Nanobody changes against an ADP-ribosyl cyclase/cyclic ADP-ribose hydrolase

The target is an ADP-ribosyl cyclase/cyclic ADP-ribose hydrolase from fabids, possibly a single domain of the protein.

Target sequence: MAINEEATPSPSSSRPWKYHVFLSFRGEDTRNNFTGHLCRALRQKGINTFMDDELRRGEDISTALLQAIEESKISIIVFSEDYASSKWCLDELVKILDCKKSFEQMVWPVFYKVDPSDIRNYRASFGKALANHECKFKDNMEKVQIWKAALKEAANLSGWPLLDEYFSIHPL

Starting nanobody, numbered sequentially along the chain: QVQLVESGGGLVQAGGSLRLSCAASGFTDEILVMAWYRQAPGKEREWVAAILLFDVLIKYADSVKGRFTISRDNAKNTVYLQMNSLKPEDTAVYYCYVKDDRDYWGQGTQVTVSA

Computed backbone of the complex, before any changes:
């Protein structure tokens, strides 16, 4: 019996949620495999899920997308090989971490065929992607530093590494 | 008032089985994150198994794969840990865990596996 409470109770349980789950992912990497299967499984269980569909977006992250992040109980970040190559994904990541702080949202990183240490230390595909962004966004290096900090923060969260495996779906 | 009440611990011989239960109450929203952790004397608490998003995502620590099974009964808001082929190394206090607005922990139930 007995619950170990924090000294500072959270007010987040009173905030309305439009979605249970928001999925942040790189469509080219996982739309038709891990993330697509995850979204389908969640929806079959009646879990209201927002799947970030990059095909619907223009050049800038939409207000509707930012609002969907704010209105979700859980944000799942599917880190994959090309996640950091997408400015859209990095902007979503920054917003998700802001919501974690502001609304005490749950944030779950999933490391799909990537090593979290490569994210934390900007190696392999994450290092290459950041180097390209540093070159492309020379006039806005502050933004690139914000993206780098967000990647490191997210890679230090507890997550569910799915090395070379598909997620387990309970058969119905 | 949130409560997590574990049961099912005890003393068992190596090779035996135990089934742990954790009844969750007092949550105002659906429970999407349920897990089991354990802590041996003098060691840090370690993750054992998790069942996420009802039962869409299930994951086990490598040390228990193939021997332990996590499940839940959504109508009872109860999570279970079926522990088979128990080893002395499994001796620990087992804690039920729920993540919602914050981390919630049960009081723990002792599992002791004799050689």
């Amino acid at each position: 019996m007995a619950i170990n409470e924090e000294a500072t109770p959270s007010p987040s349980s009173s905030r309305p949620w439009k979605y249970h789950v928001f999925l942040s992912f790189r469509g080219e990497d996982t739309r038709n495999n891990f993330t697509g299967h995850l979204c389908r499984a969640l929806r079959q269980k009646g879990i209201n899920t927002f799947m970030d569909d990059e095909l619907r977006r223009g050049e800038d992250i939409s207000t509707a997308l930012l609002q969907a992040i704010e209105e979700s109980k859980i944000s799942i970040i599917v880190f994959s090989e090309d996640y950091a190559s997408s400015k859209w994904c990095l902007d979503e990541l920054v917003k998700i971490l802001d919501c974690k702080k502001s609304f005490e949202q749950m944030v779950w990183p999933v490391f799909y065929k990537v090593d979290p240490s490569d994210i934390r230390n900007y190696r392999a595909s994450f290092g290459k992607a950041l180097a390209n962004h540093e070159c492309k966004f020379k006039d806005n290096m502050e933004k690139v530093q914000i993206w780098k900090a967000a990647l490191k923060e997210a890679a230090n969260l507890s997550g569910w590494p799915l090395l070379d495996e598909y997620f387990s779906i309970h058969p119905l | 008032q949130v409560q997590l009440v574990e049961s099912g611990g005890g003393l068992v011989q190596a090779g035996g089985s135990l089934r742990l239960s954790c009844a969750a109450s007092g949550f105002t929203d659906e429970i999407l994150v349920m897990a089991w952790y354990r802590q041996a004397p003098g060691k840090e608490r370690e993750w054992v198994a998790a069942i996420l998003l009802f039962d869409v995502l299930i994951k086990y620590a490598d040390s228990v794969k193939g021997r332990f099974t996590i499940s839940r009964d959504n109508a009872k808001n109860t999570v279970y840990l079926q522990m088979n082929s128990l080893k002395p190394e499994d001796t620990a206090v087992y804690y039920c865990y729920v993540k919602d607005d914050r981390d919630y922990w049960g009081q723990g139930t002792q599992v002791t596996v004799s050689a």

All structures and binding effects described here are computed predictions, not laboratory measurements.

1. R102N is predicted to leave binding essentially unchanged. Neither arginine nor asparagine holds a steady contact from this CDR3 position, which suggests that its charge matters little. The pose shifts and binder V56 gains a backbone hydrogen bond with target H170, to no evident benefit. The starting design stays.

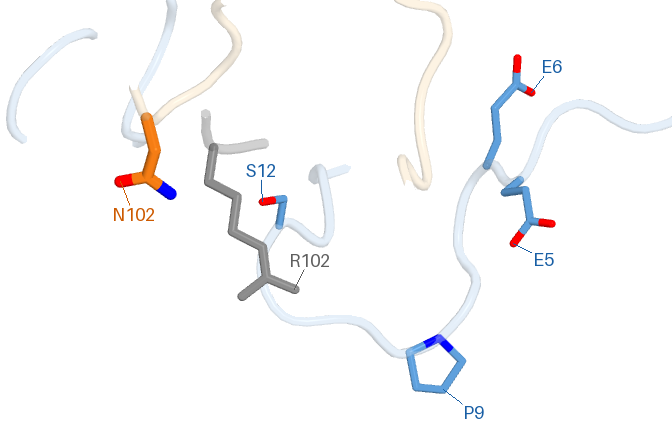
R102N near target E5, E6, P9 and S12, with the old side chain in gray, the new one in orange and target residues in blue. These views use one predicted model apiece and draw its polar contacts as dashes; the text follows the consensus of the predictions, so the two can differ.

2. D100G, also in CDR3, has no appreciable effect on predicted binding. The aspartate forms a salt bridge with target K73, whereas glycine makes no lasting contact and the nanobody repositions. The ion pair appears dispensable, as exposed ones often are because water competes for both charges. D100 is retained.

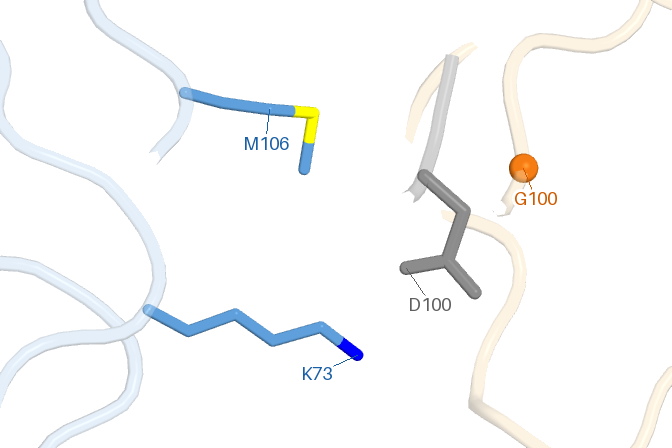
D100G with target K73 and M106.

3. V56S+Y104D is predicted to weaken binding. Binder V56, in CDR2, lies against A41, L42 and K45 on a target helix, while Y104, in CDR3, has no steady partner. The mutant cannot be placed reliably on the target, so its contacts are unknown. A polar serine on that largely nonpolar surface is a plausible cause, but the aspartate may contribute. Both changes are dropped.

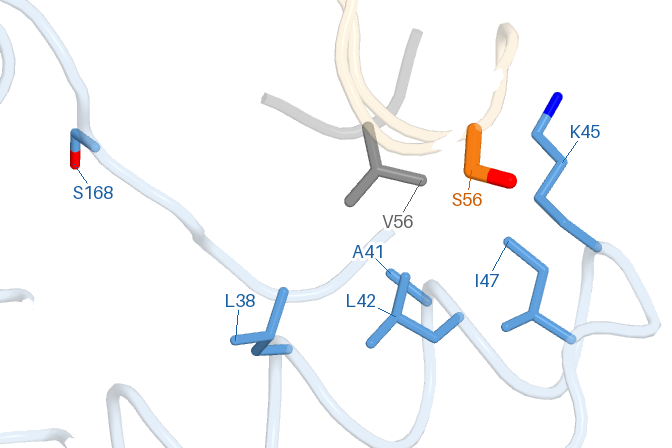
V56S with target L38, A41, L42, K45 and I47.

4. With L57Y+R102E, predicted binding stays about level. In CDR2, L57 touches target L38, and the larger tyrosine reaches F34, F167 and L172 as well. Position 102 remains unengaged. In the shifted pose binder E30 pairs with target K73, but binder L53 leaves target L42. Wider contact evidently need not mean a better interface, and the starting design remains the best so far.

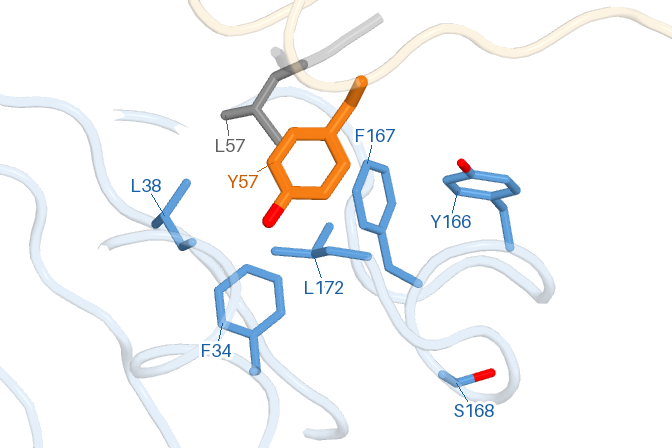
L57Y with target F34, L38, F167 and L172.

5. K99Y+D103R is predicted to strengthen binding greatly. Both changes lie in CDR3. K99 touches only target M106, whereas tyrosine fits against K73, I74 and M106 and hydrogen-bonds to the backbone of K73 and M106. D103 has no steady contact, but arginine rests on target E104 and bonds to its backbone. The pose adjusts, bringing binder Y97 onto M106 too. A ring that combines packing with hydrogen bonding probably suits this strand and its flanking loops, although the two changes cannot be credited separately. This mutant becomes the best design so far.

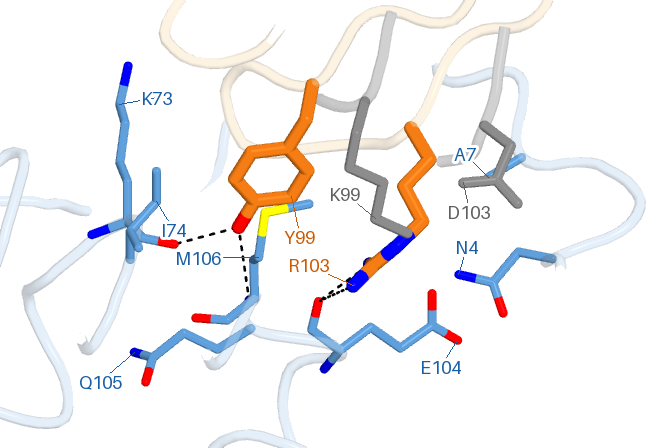
K99Y+D103R with target K73, I74, E104, Q105 and M106.

6. L57V makes little difference to predicted binding. In the current pose this CDR2 leucine meets target F167, and valine meets L163 and Y166 instead. Among other adjustments, binder K59 gains a salt bridge with target E165. With tyrosine also tolerated earlier, position 57 seems to accept hydrophobic side chains of varied size. Leucine is kept.

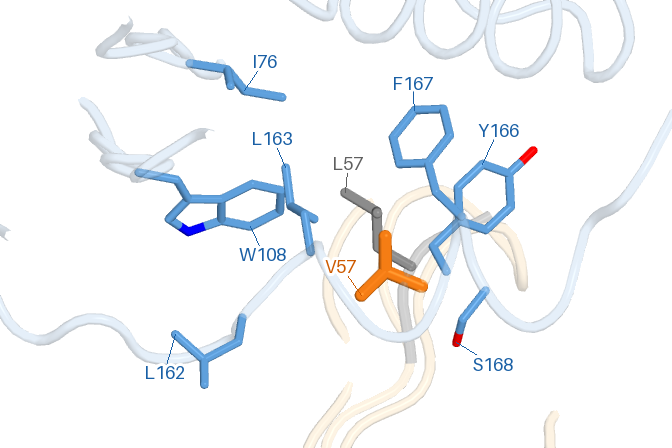
L57V with target L163, Y166 and F167.

7. For Y99K+R102G, the prediction is weaker binding. The restored lysine keeps contact with target M106 but loses both backbone hydrogen bonds and the fit against K73 and I74. Position 102 has no steady partner before or after. Since it has tolerated other changes, loss of the tyrosine is the likelier cause, though glycine could also loosen CDR3. Neither change is adopted.

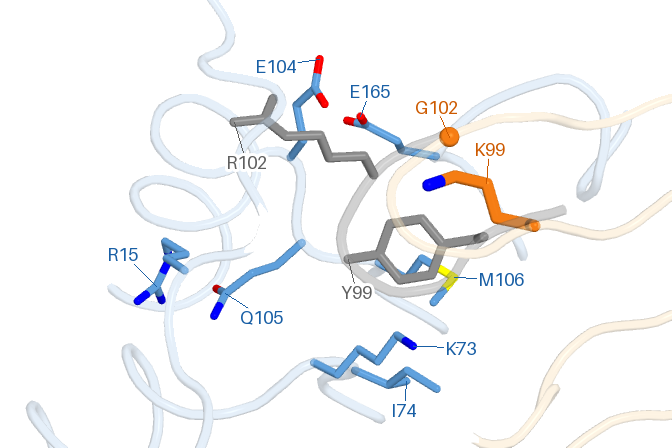
Y99K+R102G with target K73, I74, E104 and M106.

8. V56K is predicted to weaken binding. The CDR2 valine touches target L42 and K45, while lysine retains only K45 and the pose moves. The change probably costs hydrophobic contact and brings two positive charges together. Read alongside the serine mutant, it suggests that position 56 prefers a nonpolar side chain, and valine stays.

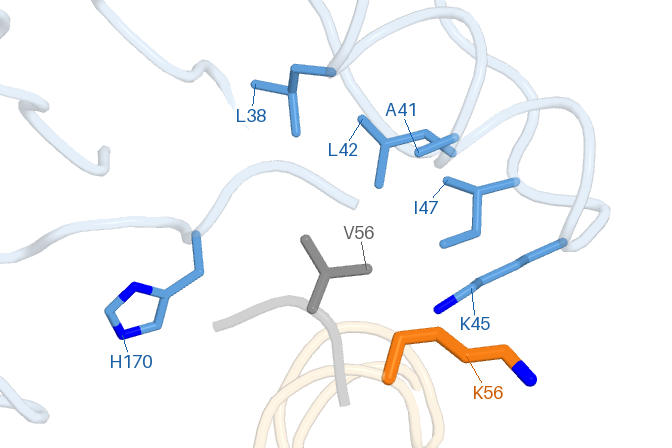
V56K with target A41, L42, K45 and I47.

9. E30I is predicted to strengthen binding. In the best design so far, this CDR1 glutamate has no steady partner, whereas isoleucine settles against target loop residues H20 and I47. The gain probably comes from covering their nonpolar surfaces with a branched hydrocarbon, which is cheaper to remove from water than a carboxylate. I30 is carried forward.

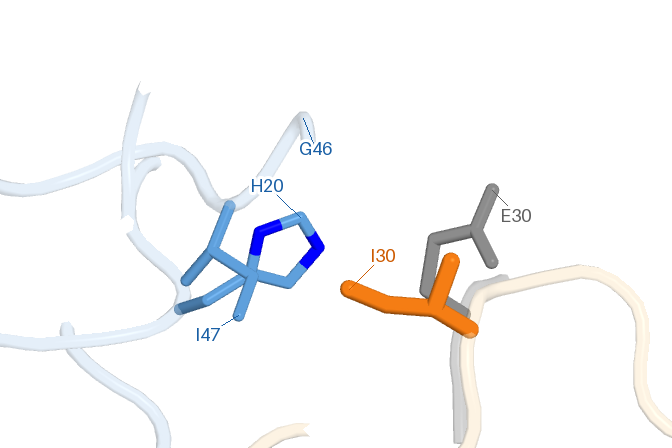
E30I with target H20, G46 and I47.

10. Binding is predicted to weaken with Y99R+R103S. Arginine at 99 touches target M106 and bonds to the backbone of E104, but gives up the tyrosine's hydrogen bonds and its contacts with K73 and I74. Serine at 103 loses the bond to E104 and only grazes target E165. Binder Y97 also leaves M106 as the pose shifts. Either CDR3 change could be responsible, and both are discarded.

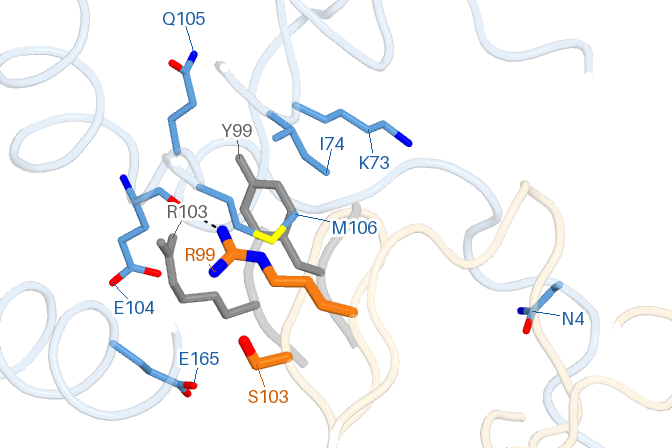
Y99R+R103S with target K73, I74, E104, M106 and E165.

11. D29S+Y104F leaves predicted binding much as it is. In CDR1, D29 hydrogen-bonds to target H20 and pairs with K73, while serine merely brushes K73. In CDR3, phenylalanine finds target T8 and P9, where tyrosine has no steady contact. A loss and a gain may cancel in the shifted pose, or both may be minor. The best design so far is unchanged.

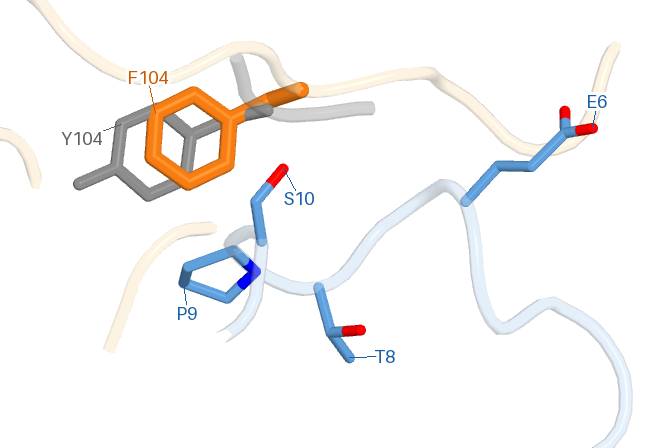
Y104F with target E6, T8, P9 and S10.

12. L32W+R103Q is predicted to weaken binding sharply. In CDR1, L32 sits against target H20, K73 and I74. Tryptophan keeps these and adds I47, but the pose moves and binder D29 loses its bonds to H20 and K73. Glutamine at 103 loses the hydrogen bond to target E104. The bulky ring may displace its neighbors, the arginine may be needed, or both. L32 and R103 are retained.

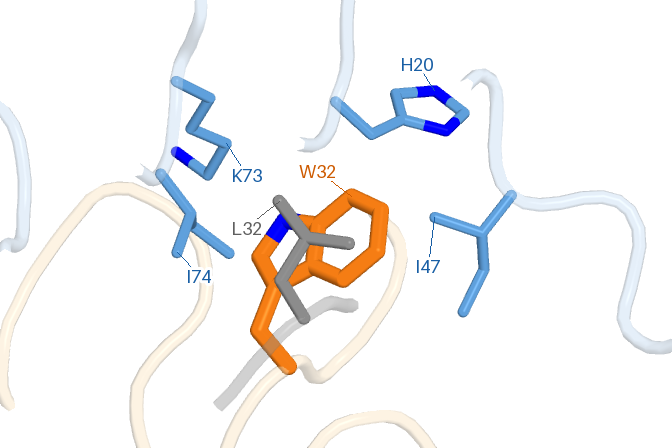
L32W with target H20, I47, K73 and I74.

13. Y97F+D101G, both in CDR3, is predicted to strengthen binding. Phenylalanine preserves the tyrosine's contact with target M106, so the hydroxyl appears unnecessary. D101 leans on target K73, whereas glycine only skims W17 and K73, and neighboring binder D100 gains a backbone hydrogen bond to K73. Glycine's flexibility may let the loop settle, though the benefit cannot be assigned to either change alone. Both enter the best design so far.

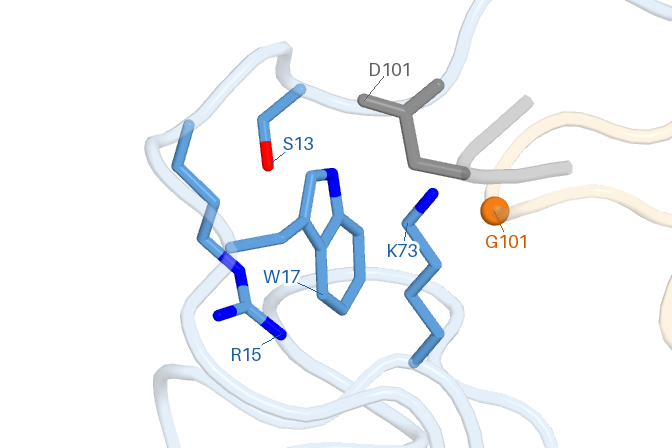
D101G with target S13, R15, W17 and K73.

14. Predicted binding weakens with L52I+Y99R. At CDR2 position 52, isoleucine keeps the leucine's contact with target W108 and adds W160. Arginine at 99 again trades the tyrosine's backbone bonds for one to target E104 and loses K73 and I74. Binder F97 leaves M106, and binder R103 swaps its backbone bond with E104 for a salt bridge. Every mutant that removes Y99 has fared worse, which points to the tyrosine, although a second change is always present. The pair is set aside.

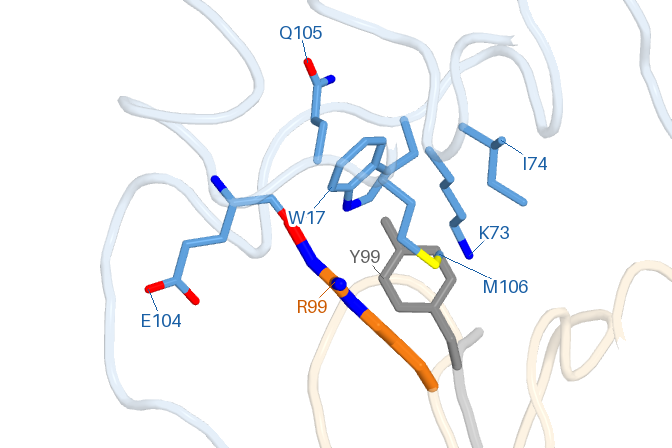
Y99R with target K73, I74, E104 and M106.

15. F54P is predicted to strengthen binding. The CDR2 phenylalanine touches target K45 and I47, yet proline has no steady contact. The nanobody reseats: its I30 reaches target G46, L32 reaches I47 and V33 reaches W108, while L32 and L53 lose some other partners. The local contacts do not explain the gain, though proline may restrain the loop in a favorable shape. P54 is carried forward.

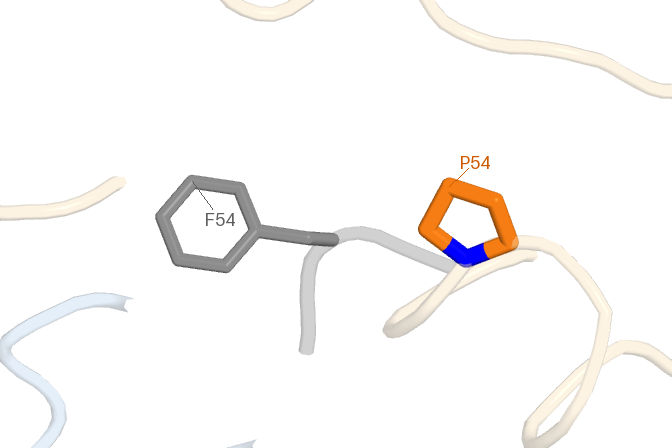
F54P, with the old binder laid onto the new pose and no target residue close enough to be drawn.

16. L32A+I51P is predicted to weaken binding severely. Binder L32 contacts target H20, I47 and K73, but alanine is left with only a glancing touch of I74. In CDR2, proline loses the isoleucine's faint contact with target W108, and binder A50 also leaves W108 as the pose shifts. Alanine probably leaves a gap, and proline, lacking a backbone NH, may distort the start of CDR2. Their effects cannot be separated, and neither is kept.

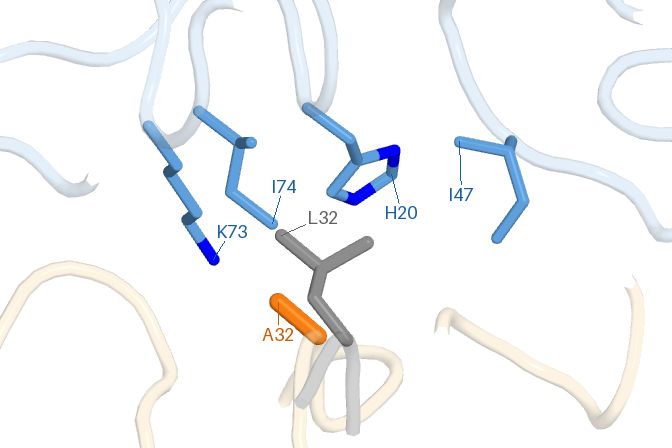
L32A with target H20, I47, K73 and I74.

The best design overall comes from mutant 15 and carries E30I+F54P+Y97F+K99Y+D101G+D103R. Its interface is modelled with confidence, and it is predicted to bind much more strongly than the starting nanobody.

Final sequence: QVQLVESGGGLVQAGGSLRLSCAASGFTDIILVMAWYRQAPGKEREWVAAILLPDVLIKYADSVKGRFTISRDNAKNTVYLQMNSLKPEDTAVYYCFVYDGRRYWGQGTQVTVSA

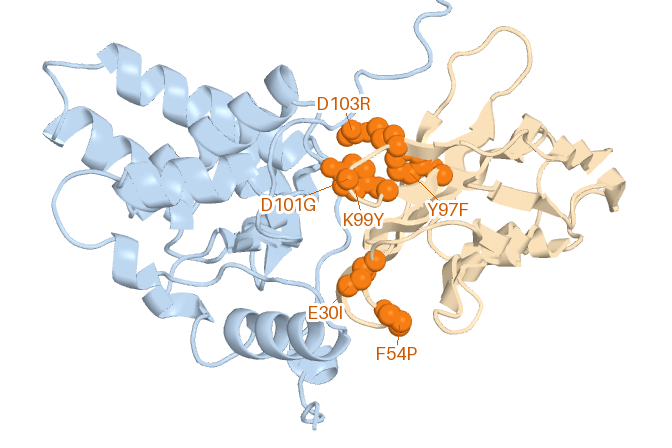
The whole final complex, with the target in pale blue, the binder in pale orange and side chains that differ from the start as orange spheres.

Against this target, the predictions favor nonpolar packing secured by hydrogen bonds to the target's backbone. In CDR3, that means tyrosine at 99, bonded to target K73 and M106, with an aromatic ring at 97 against M106 and arginine at 103 reaching E104. Glycine at 101 accompanies a backbone bond from binder D100 to K73. In CDR1, medium-sized aliphatic side chains at 30 and 32 suit the target patch formed by H20, G46, I47 and K73. Binder V33, A50, L52, L57 and K59 surround target W108, while binder L53, V56 and L57 cover the helix from F34 to K45. Proline is favored at 54 despite making no steady contact.

The predictions argue against lysine at 56 and, less cleanly because the changes come in pairs, against serine at 56, lysine or arginine at 99, serine or glutamine at 103, alanine or tryptophan at 32, and proline at 51. Position 57 accepts several hydrophobic side chains, and position 102 appears to contribute little. Extra contacts or salt bridges alone are a poor guide to predicted binding at this site.